# Mutating a nanobody against a DUF4375 protein

The target is a DUF4375 domain-containing protein from Geobacteraceae, possibly just one domain of it.

Target sequence: MGVMRDVDIIWEELLDAFENRDPELVYLLDRLSGEIYLVPADYDDEGFWQEVAENSDQYLSIPGFDYEQERLLLYQFIQEIDNPHLRDMLTRAYAGKLPYGKVEEILSFYPDEMDHLEALRESHLSERIKRWLEEHDIFESDIL

Starting nanobody, numbered sequentially along the chain: EVQLVESGGGLVQAGGSLRLSCVASGIIFNIVLMAWYRQPPGNERDWVATIVARYTYYADSVKGRFTVSRDNAKNTLYLQMNSLEPEDTATYYCWDNTNGIWGQGTLVTVSS

Modelled complex:
């Protein structure tokens, strides 16, 4: 015996939306249907925007990539690295004071540390999304 | 973190005007939709006006009297309120749909 749920929000689509780095694109969640729309920020359809405005508690714009959170996450990650040579290299790359590169370029030679950073990114992103859902009263039972 | 701070409320006689401001502080990304709501004393919060993309929308009770606008360079939302009536007495809140946050509110009192 089971009851079919009418609203299903796809977790993978939420992940894509929260990773959006394109300021000309907006992800909108229709919390009643569970659909996520991707539209240009300057979408030329007055009727569409009228519907969004009149139902703004239904249509939620999803924040994109959080550059400040990423910056803080990298700082914390670097401070926790045990290898002092690697930590020094990453600290300099993070501050932009050395010519030999970006944090990820250096980490491409340290796959265990890169895997750890990706795990932290996934964890922080997941927590950010769950907090956003909670602040909009969207229940975990609605997420696939 | 993003915070919204409203200002510009006060006591005004019927027929008067006020301009409310809502300043967003902190790092703001991809804010598309912002709105004004108001809560009359002893009542629930009512929608007043929305600005989204290049469009503005108004509740019927304020059309023609209120104008919403924003200055994205200053991260500021405005509400110009003209021809105020005692029924406009309320605490006015700004709302950021993207971040799901409300301001603390600014009180507008319209005396007869």

All structures and binding outcomes here come from computation, and none has been measured.

## CDR2 and the target's Trp49 helix

What does the binder mutation Tyr57→Leu do to complex formation? It is predicted to make little difference. Tyrosine hydrogen-bonds to the backbone of the target's Glu46 and Gln50 and packs against Trp49, Gln50 and Ala53. Leucine keeps only the packing, which seems sufficient here. The starting design remains the current lead.

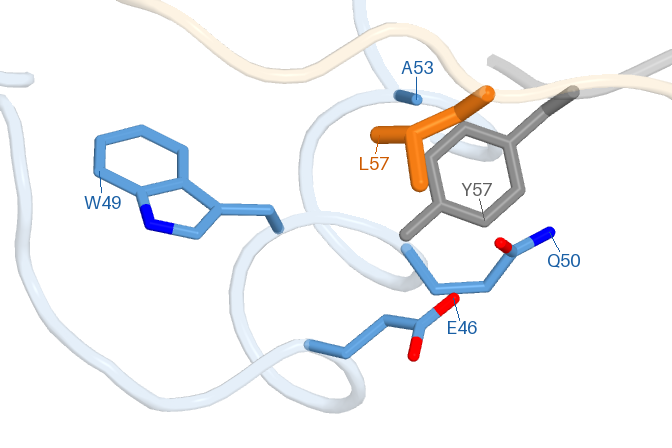
Tyr57→Leu beside the target's Glu46, Trp49, Gln50 and Ala53, with the old side chain gray, the new one orange and target residues blue. Only one of the repeated predictions is pictured each time, with dashes for its possible hydrogen bonds; the text goes by what most predictions agree on, which may be fewer bonds.

Would I regret ordering Tyr57→Ile? No, predicted binding improves, and this becomes the current lead. Isoleucine covers the same target residues as leucine, so those contacts don't explain its advantage. Elsewhere, the binder's Val32 gains the target's Ser61, while its Phe29 leaves the target's Tyr67.

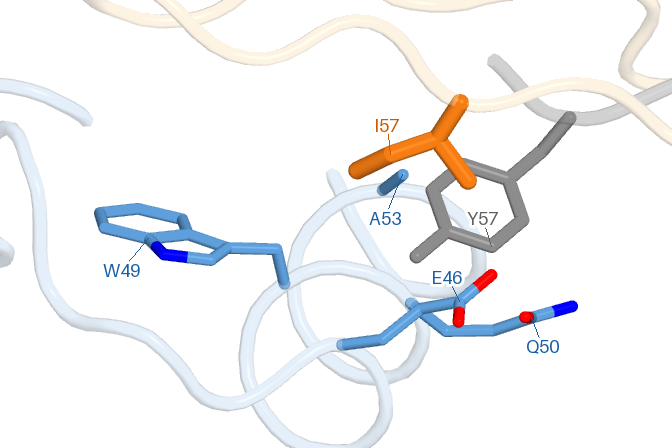
Tyr57→Ile beside the target's Glu46, Trp49, Gln50 and Ala53.

## The loops around the target's Ser61 strand

Is binding enhanced by Tyr55→Glu with Asn97→Phe? No, it is predicted to weaken. In CDR2, Tyr55 rests on the target's Trp49. In CDR3, Asn97 hydrogen-bonds to the target's Ser56, Tyr59, Ser61 and His136, largely through their backbone. Phenylalanine has no polar group to offer, and glutamate replaces a ring with a charge. Either could hurt, and the variant has no reliable pose.

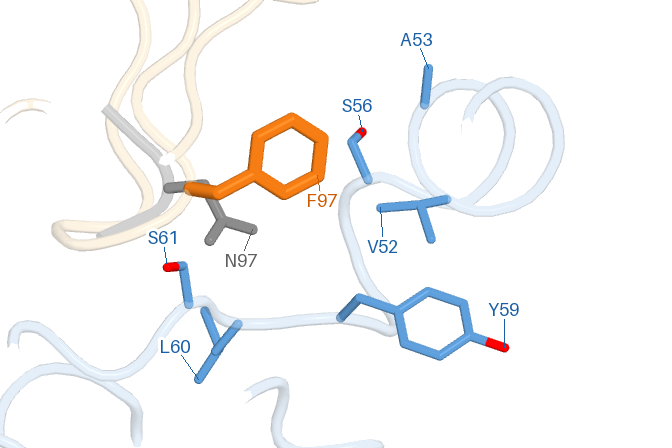
Asn97→Phe among the target's Ser56, Tyr59, Leu60 and Ser61.

Is Leu33→Thr with Ala53→Leu an upgrade or a downgrade? A large predicted downgrade. CDR1's Leu33 only grazes the target's Val52 and Ser61, while CDR2's Ala53 sits against the target's Ala41. Shortening one or enlarging the other might spoil the fit, but the complex is too uncertain to tell.

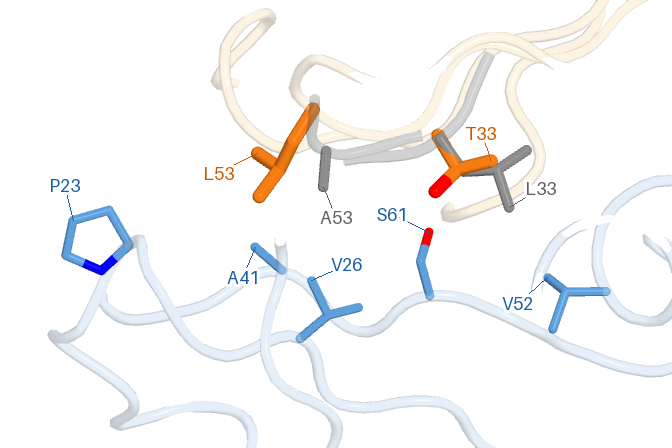
Ala53→Leu and Leu33→Thr laid onto the earlier pose, near the target's Val26, Ala41, Val52 and Ser61.

Is Leu33→Ile better, worse or the same as the current lead? Worse, by prediction. Isoleucine does pack against the target's Ser61, but the binder's Asn97 loses its contact with the target's Leu60 and its backbone hydrogen bond to His136. Branching close to the backbone may unsettle neighbouring CDR3.

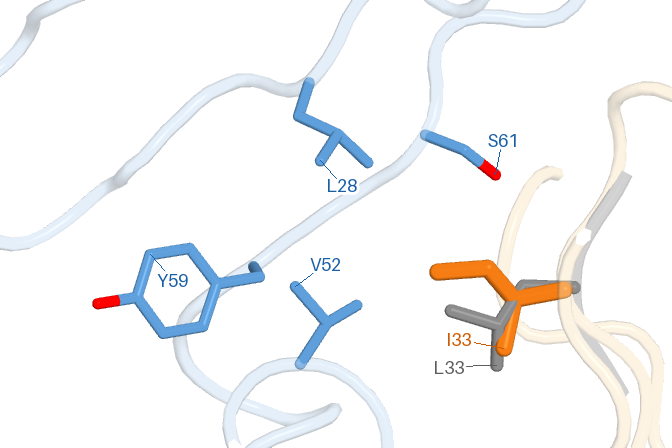
Leu33→Ile near the target's Val52, Tyr59 and Ser61.

How do Val32→Phe and Thr98→Ala affect complex formation? Together they are predicted to leave it about the same, so neither is kept. In CDR1, valine touches the target's Val26 and Ser61, whereas the larger phenylalanine spans Val26, Ala41 and Trp49. In CDR3, alanine retains threonine's backbone hydrogen bond to the target's Trp132 but gives up the bond to Ser61 and the packing on Pro63. Gains and losses may cancel.

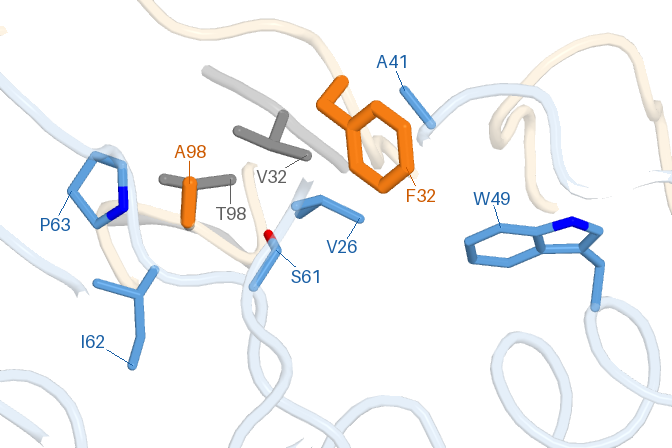
Thr98→Ala and Val32→Phe with the target's Val26, Ala41, Trp49, Ser61 and Pro63.

Is Asn97→His an order I'd regret? Probably, as predicted binding falls sharply. Histidine can hydrogen-bond, but its ring likely cannot match the compact amide's fit along the target's Tyr59 and Ser61. No dependable pose emerges.

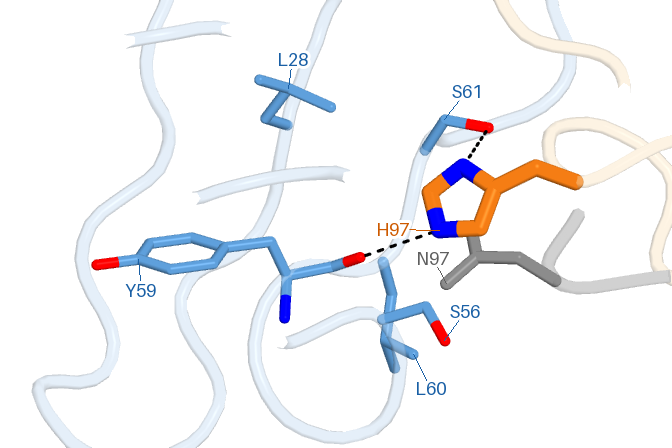
Asn97→His beside the target's Ser56, Tyr59, Leu60 and Ser61.

Does Asn97→Thr enhance binding? No, it is predicted to diminish it greatly, again leaving the pose uncertain. Threonine is small and polar, but its shorter reach and lone hydroxyl probably cannot reproduce asparagine's bonds to the target backbone.

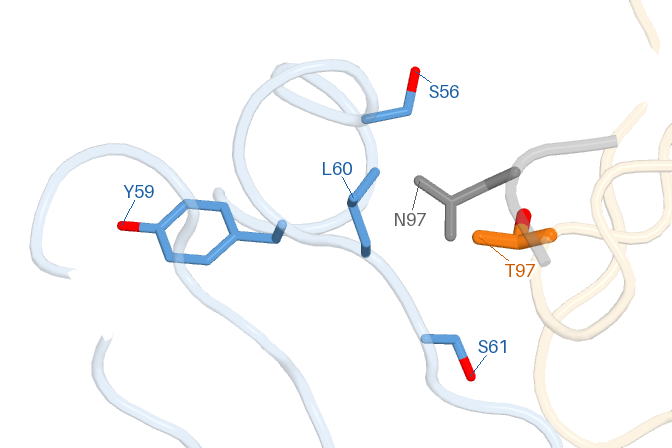
Asn97→Thr beside the target's Ser56, Tyr59, Leu60 and Ser61.

Do Leu33→Ser and Thr98→Asn make an upgrade or a downgrade? A steep downgrade in the model, with no trustworthy placement. Serine removes greasy bulk near the target's Val52, and asparagine changes the group that bonds to the target's Ser61. This trial cannot separate the two.

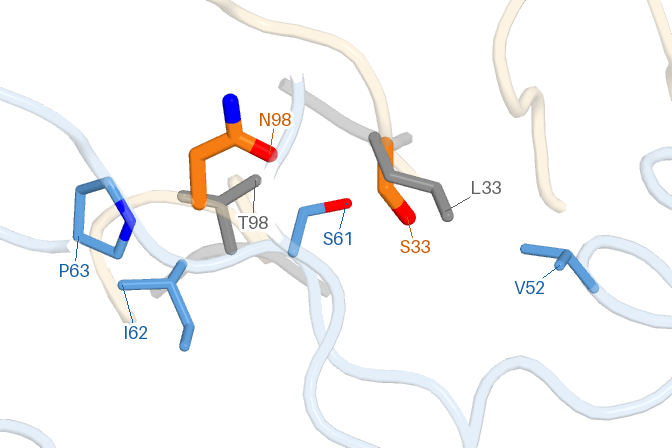
Thr98→Asn and Leu33→Ser near the target's Val52, Ser61, Ile62 and Pro63.

How does Thr98→His compare with the current lead? It is predicted to be far worse, and its pose is unresolved. Threonine nestles against the target's Ser61 and Pro63. Since alanine was tolerated alongside Phe32, crowding seems a likelier cause than the missing hydroxyl.

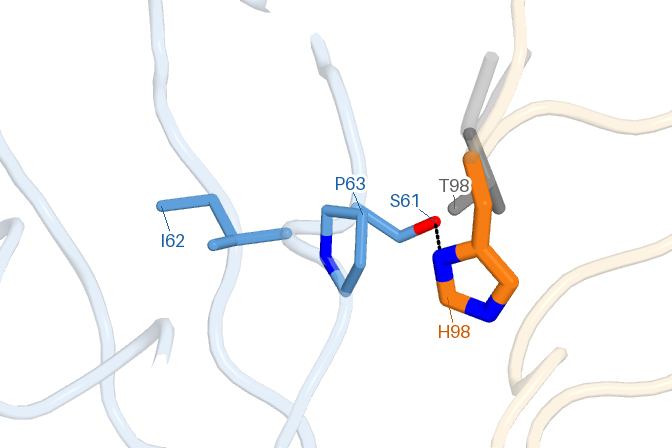
Thr98→His beside the target's Ser61, Ile62 and Pro63.

What happens to complex formation with Leu33→Val? It is predicted to be strongly disfavoured, with no convincing pose. Leucine already barely reaches the target's Val52 and Ser61. Valine is shorter and branches like isoleucine, so it may combine two disadvantages.

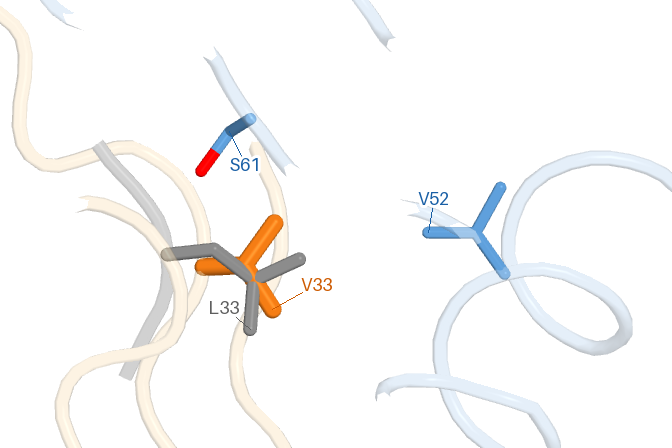
Leu33→Val near the target's Val52 and Ser61.

Would Asn97→Lys be a regrettable order? Probably, since binding is expected to be much weaker. The model cannot place this variant with confidence. Lysine's long, charged side chain donates hydrogen bonds but cannot accept them, which likely suits the target's strand less well than an amide does.

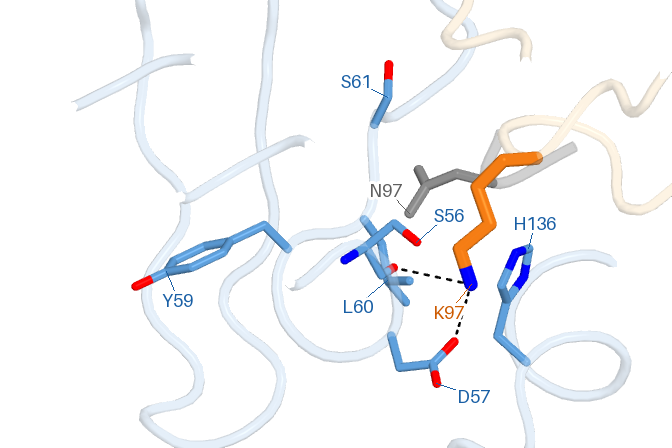
Asn97→Lys near the target's Ser56, Asp57, Tyr59, Ser61 and His136.

Is binding enhanced by Leu33→Met? Yes, in the prediction, and Met33 joins Ile57 in the current lead. Methionine packs against the target's Val52 and Ser61, which leucine only brushed. Its long, flexible, unbranched chain plausibly closes the gap without disturbing its neighbours.

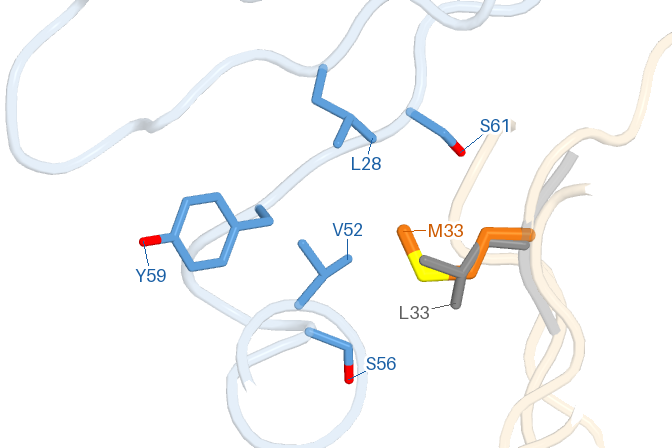
Leu33→Met among the target's Leu28, Val52, Ser56, Tyr59 and Ser61.

## The flanks, near the target's Asp42 and Glu135

Is Arg54→Gly with Asn99→Gly an upgrade or a downgrade? A major predicted downgrade. CDR2's Arg54 lies against the target's Asp42 and hydrogen-bonds to its backbone, whereas glycine makes no lasting contact. CDR3 position 99 just skims the target's Glu135 and His136 either way. The lost contacts may matter, but glycine could also loosen either loop.

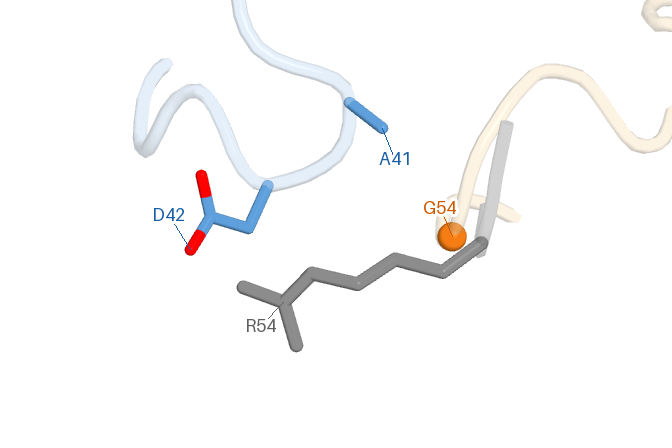
Arg54→Gly beside the target's Ala41 and Asp42.

Are Ile57→Tyr and Ile101→Tyr together better, worse or the same? Far better, by prediction, and both enter the current lead. The nanobody shifts its pose. Where Ile57 packed on the target's Trp49, Gln50 and Ala53, Tyr57 stays against Trp49 and hydrogen-bonds to it and to the Ala41 backbone. CDR3's Ile101 had no stable contact, but Tyr101 hydrogen-bonds to the target's Glu135.

The binder's Phe29 now packs against the target's Arg128, Arg131 and Trp132, while some earlier contacts go, including the bond from the binder's Tyr37 to the target's Ser56. Tyr57 sat differently in the starting design, so its new role seems to depend on the other mutations.

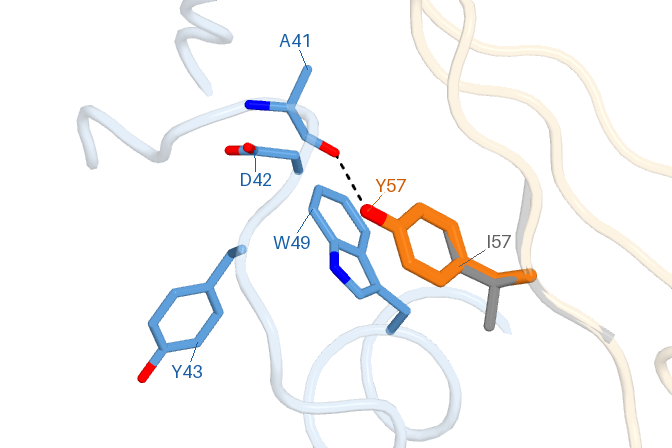
Ile57→Tyr near the target's Ala41, Asp42, Tyr43 and Trp49, with the old binder laid onto the new pose.

What do Tyr57→Leu and Tyr101→Ile do to complex formation? They are predicted to disfavour it heavily. Leu57 packs on the target's Trp49, Gln50 and Ala53 without hydrogen bonds, and Ile101 drops the link to Glu135. The binder's Phe29 loses the target's Pro63, Arg128 and Arg131. Older contacts return, apparently without compensating.

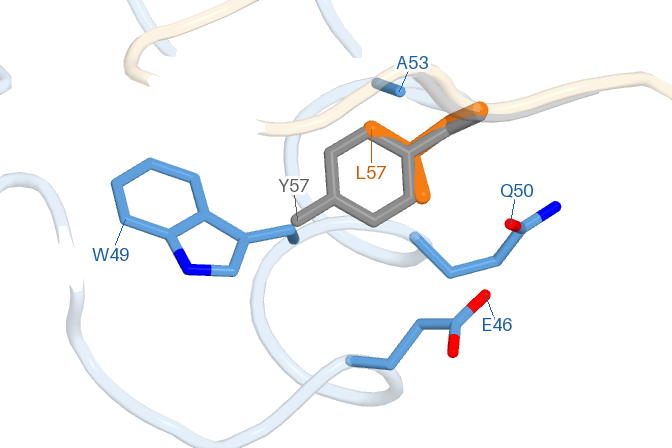
Tyr57→Leu beside the target's Glu46, Trp49, Gln50 and Ala53, with the old binder laid onto the new pose.

Would I regret Tyr57→Phe with Tyr101→Leu? Probably, because modelled binding is far weaker. Phe57 keeps a ring but lacks the hydroxyl, and settles along the target's Glu46, Trp49, Gln50 and Ala53. Leu101 finds no consistent partner. The pose moves, taking the binder's Phe29 from the target's Trp132 helix to Asp66. One or both hydroxyls may hold the lead's orientation.

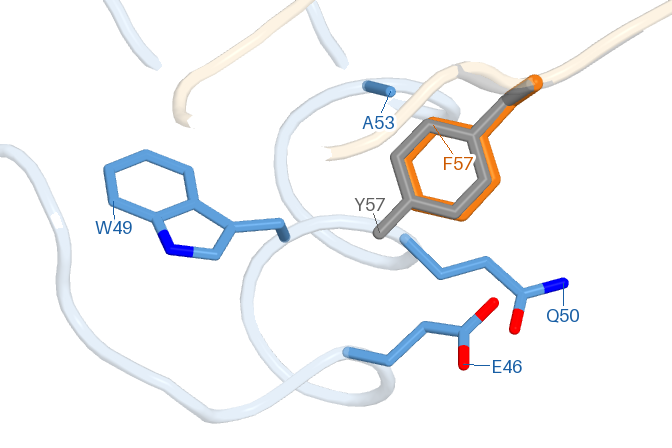
Tyr57→Phe beside the target's Glu46, Trp49, Gln50 and Ala53, with the old binder laid onto the new pose.

Does Asn99→Leu enhance binding? No, it is predicted to diminish it severely. Both side chains scarcely touch the target's His136, so direct contacts offer no explanation. The binder's Phe29 loses the target's Pro63, Arg128 and Arg131, suggesting an indirect effect, perhaps through the shape of CDR3.

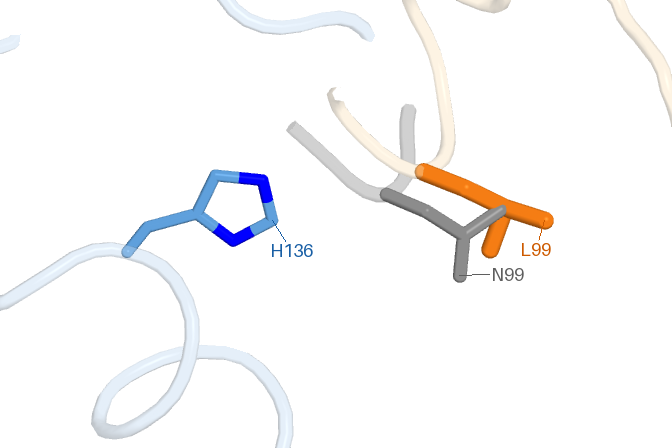
Asn99→Leu near the target's His136.

## What this target wants

The best design carries Leu33→Met and Ile101→Tyr, with position 57 back at its original tyrosine. It is predicted to bind far better than the starting nanobody, with a confidently modelled interface.

Final sequence: EVQLVESGGGLVQAGGSLRLSCVASGIIFNIVMMAWYRQPPGNERDWVATIVARYTYYADSVKGRFTVSRDNAKNTLYLQMNSLEPEDTATYYCWDNTNGYWGQGTLVTVSS

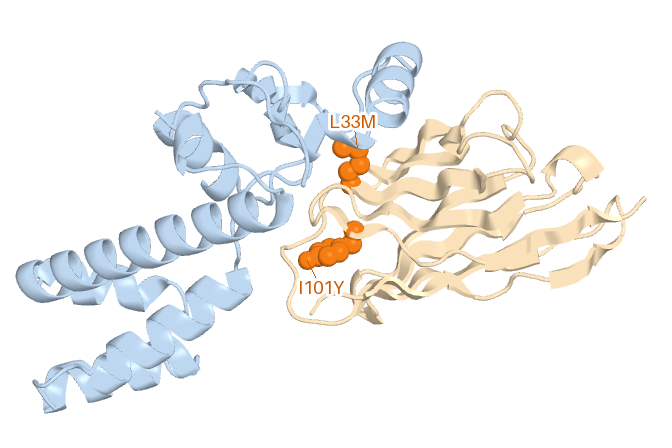
The final complex, with the target pale blue, the binder pale orange and side chains that differ from the start as orange spheres.

At the centre, the predictions favor a compact amide at binder position 97, bonding to the target's Tyr59 and Ser61, and a small residue such as threonine at 98. They favor long, flexible methionine at 33, against the target's Val52 and Ser61.

On the flanks, they favor tyrosines at 57 and 101 as a pair, bonding to the target's Ala41, Trp49 and Glu135, with the binder's Phe29 against the Trp132 helix. The binder's Arg54 and Tyr55 both engage the target's Glu24 in this pose, though neither was tested alone.

The predictions argue against replacing Asn97, adding bulk at 98, putting short or β-branched residues at 33, or exchanging both tyrosines for purely hydrophobic side chains. They also favor keeping Asn99, even though it hardly meets the target.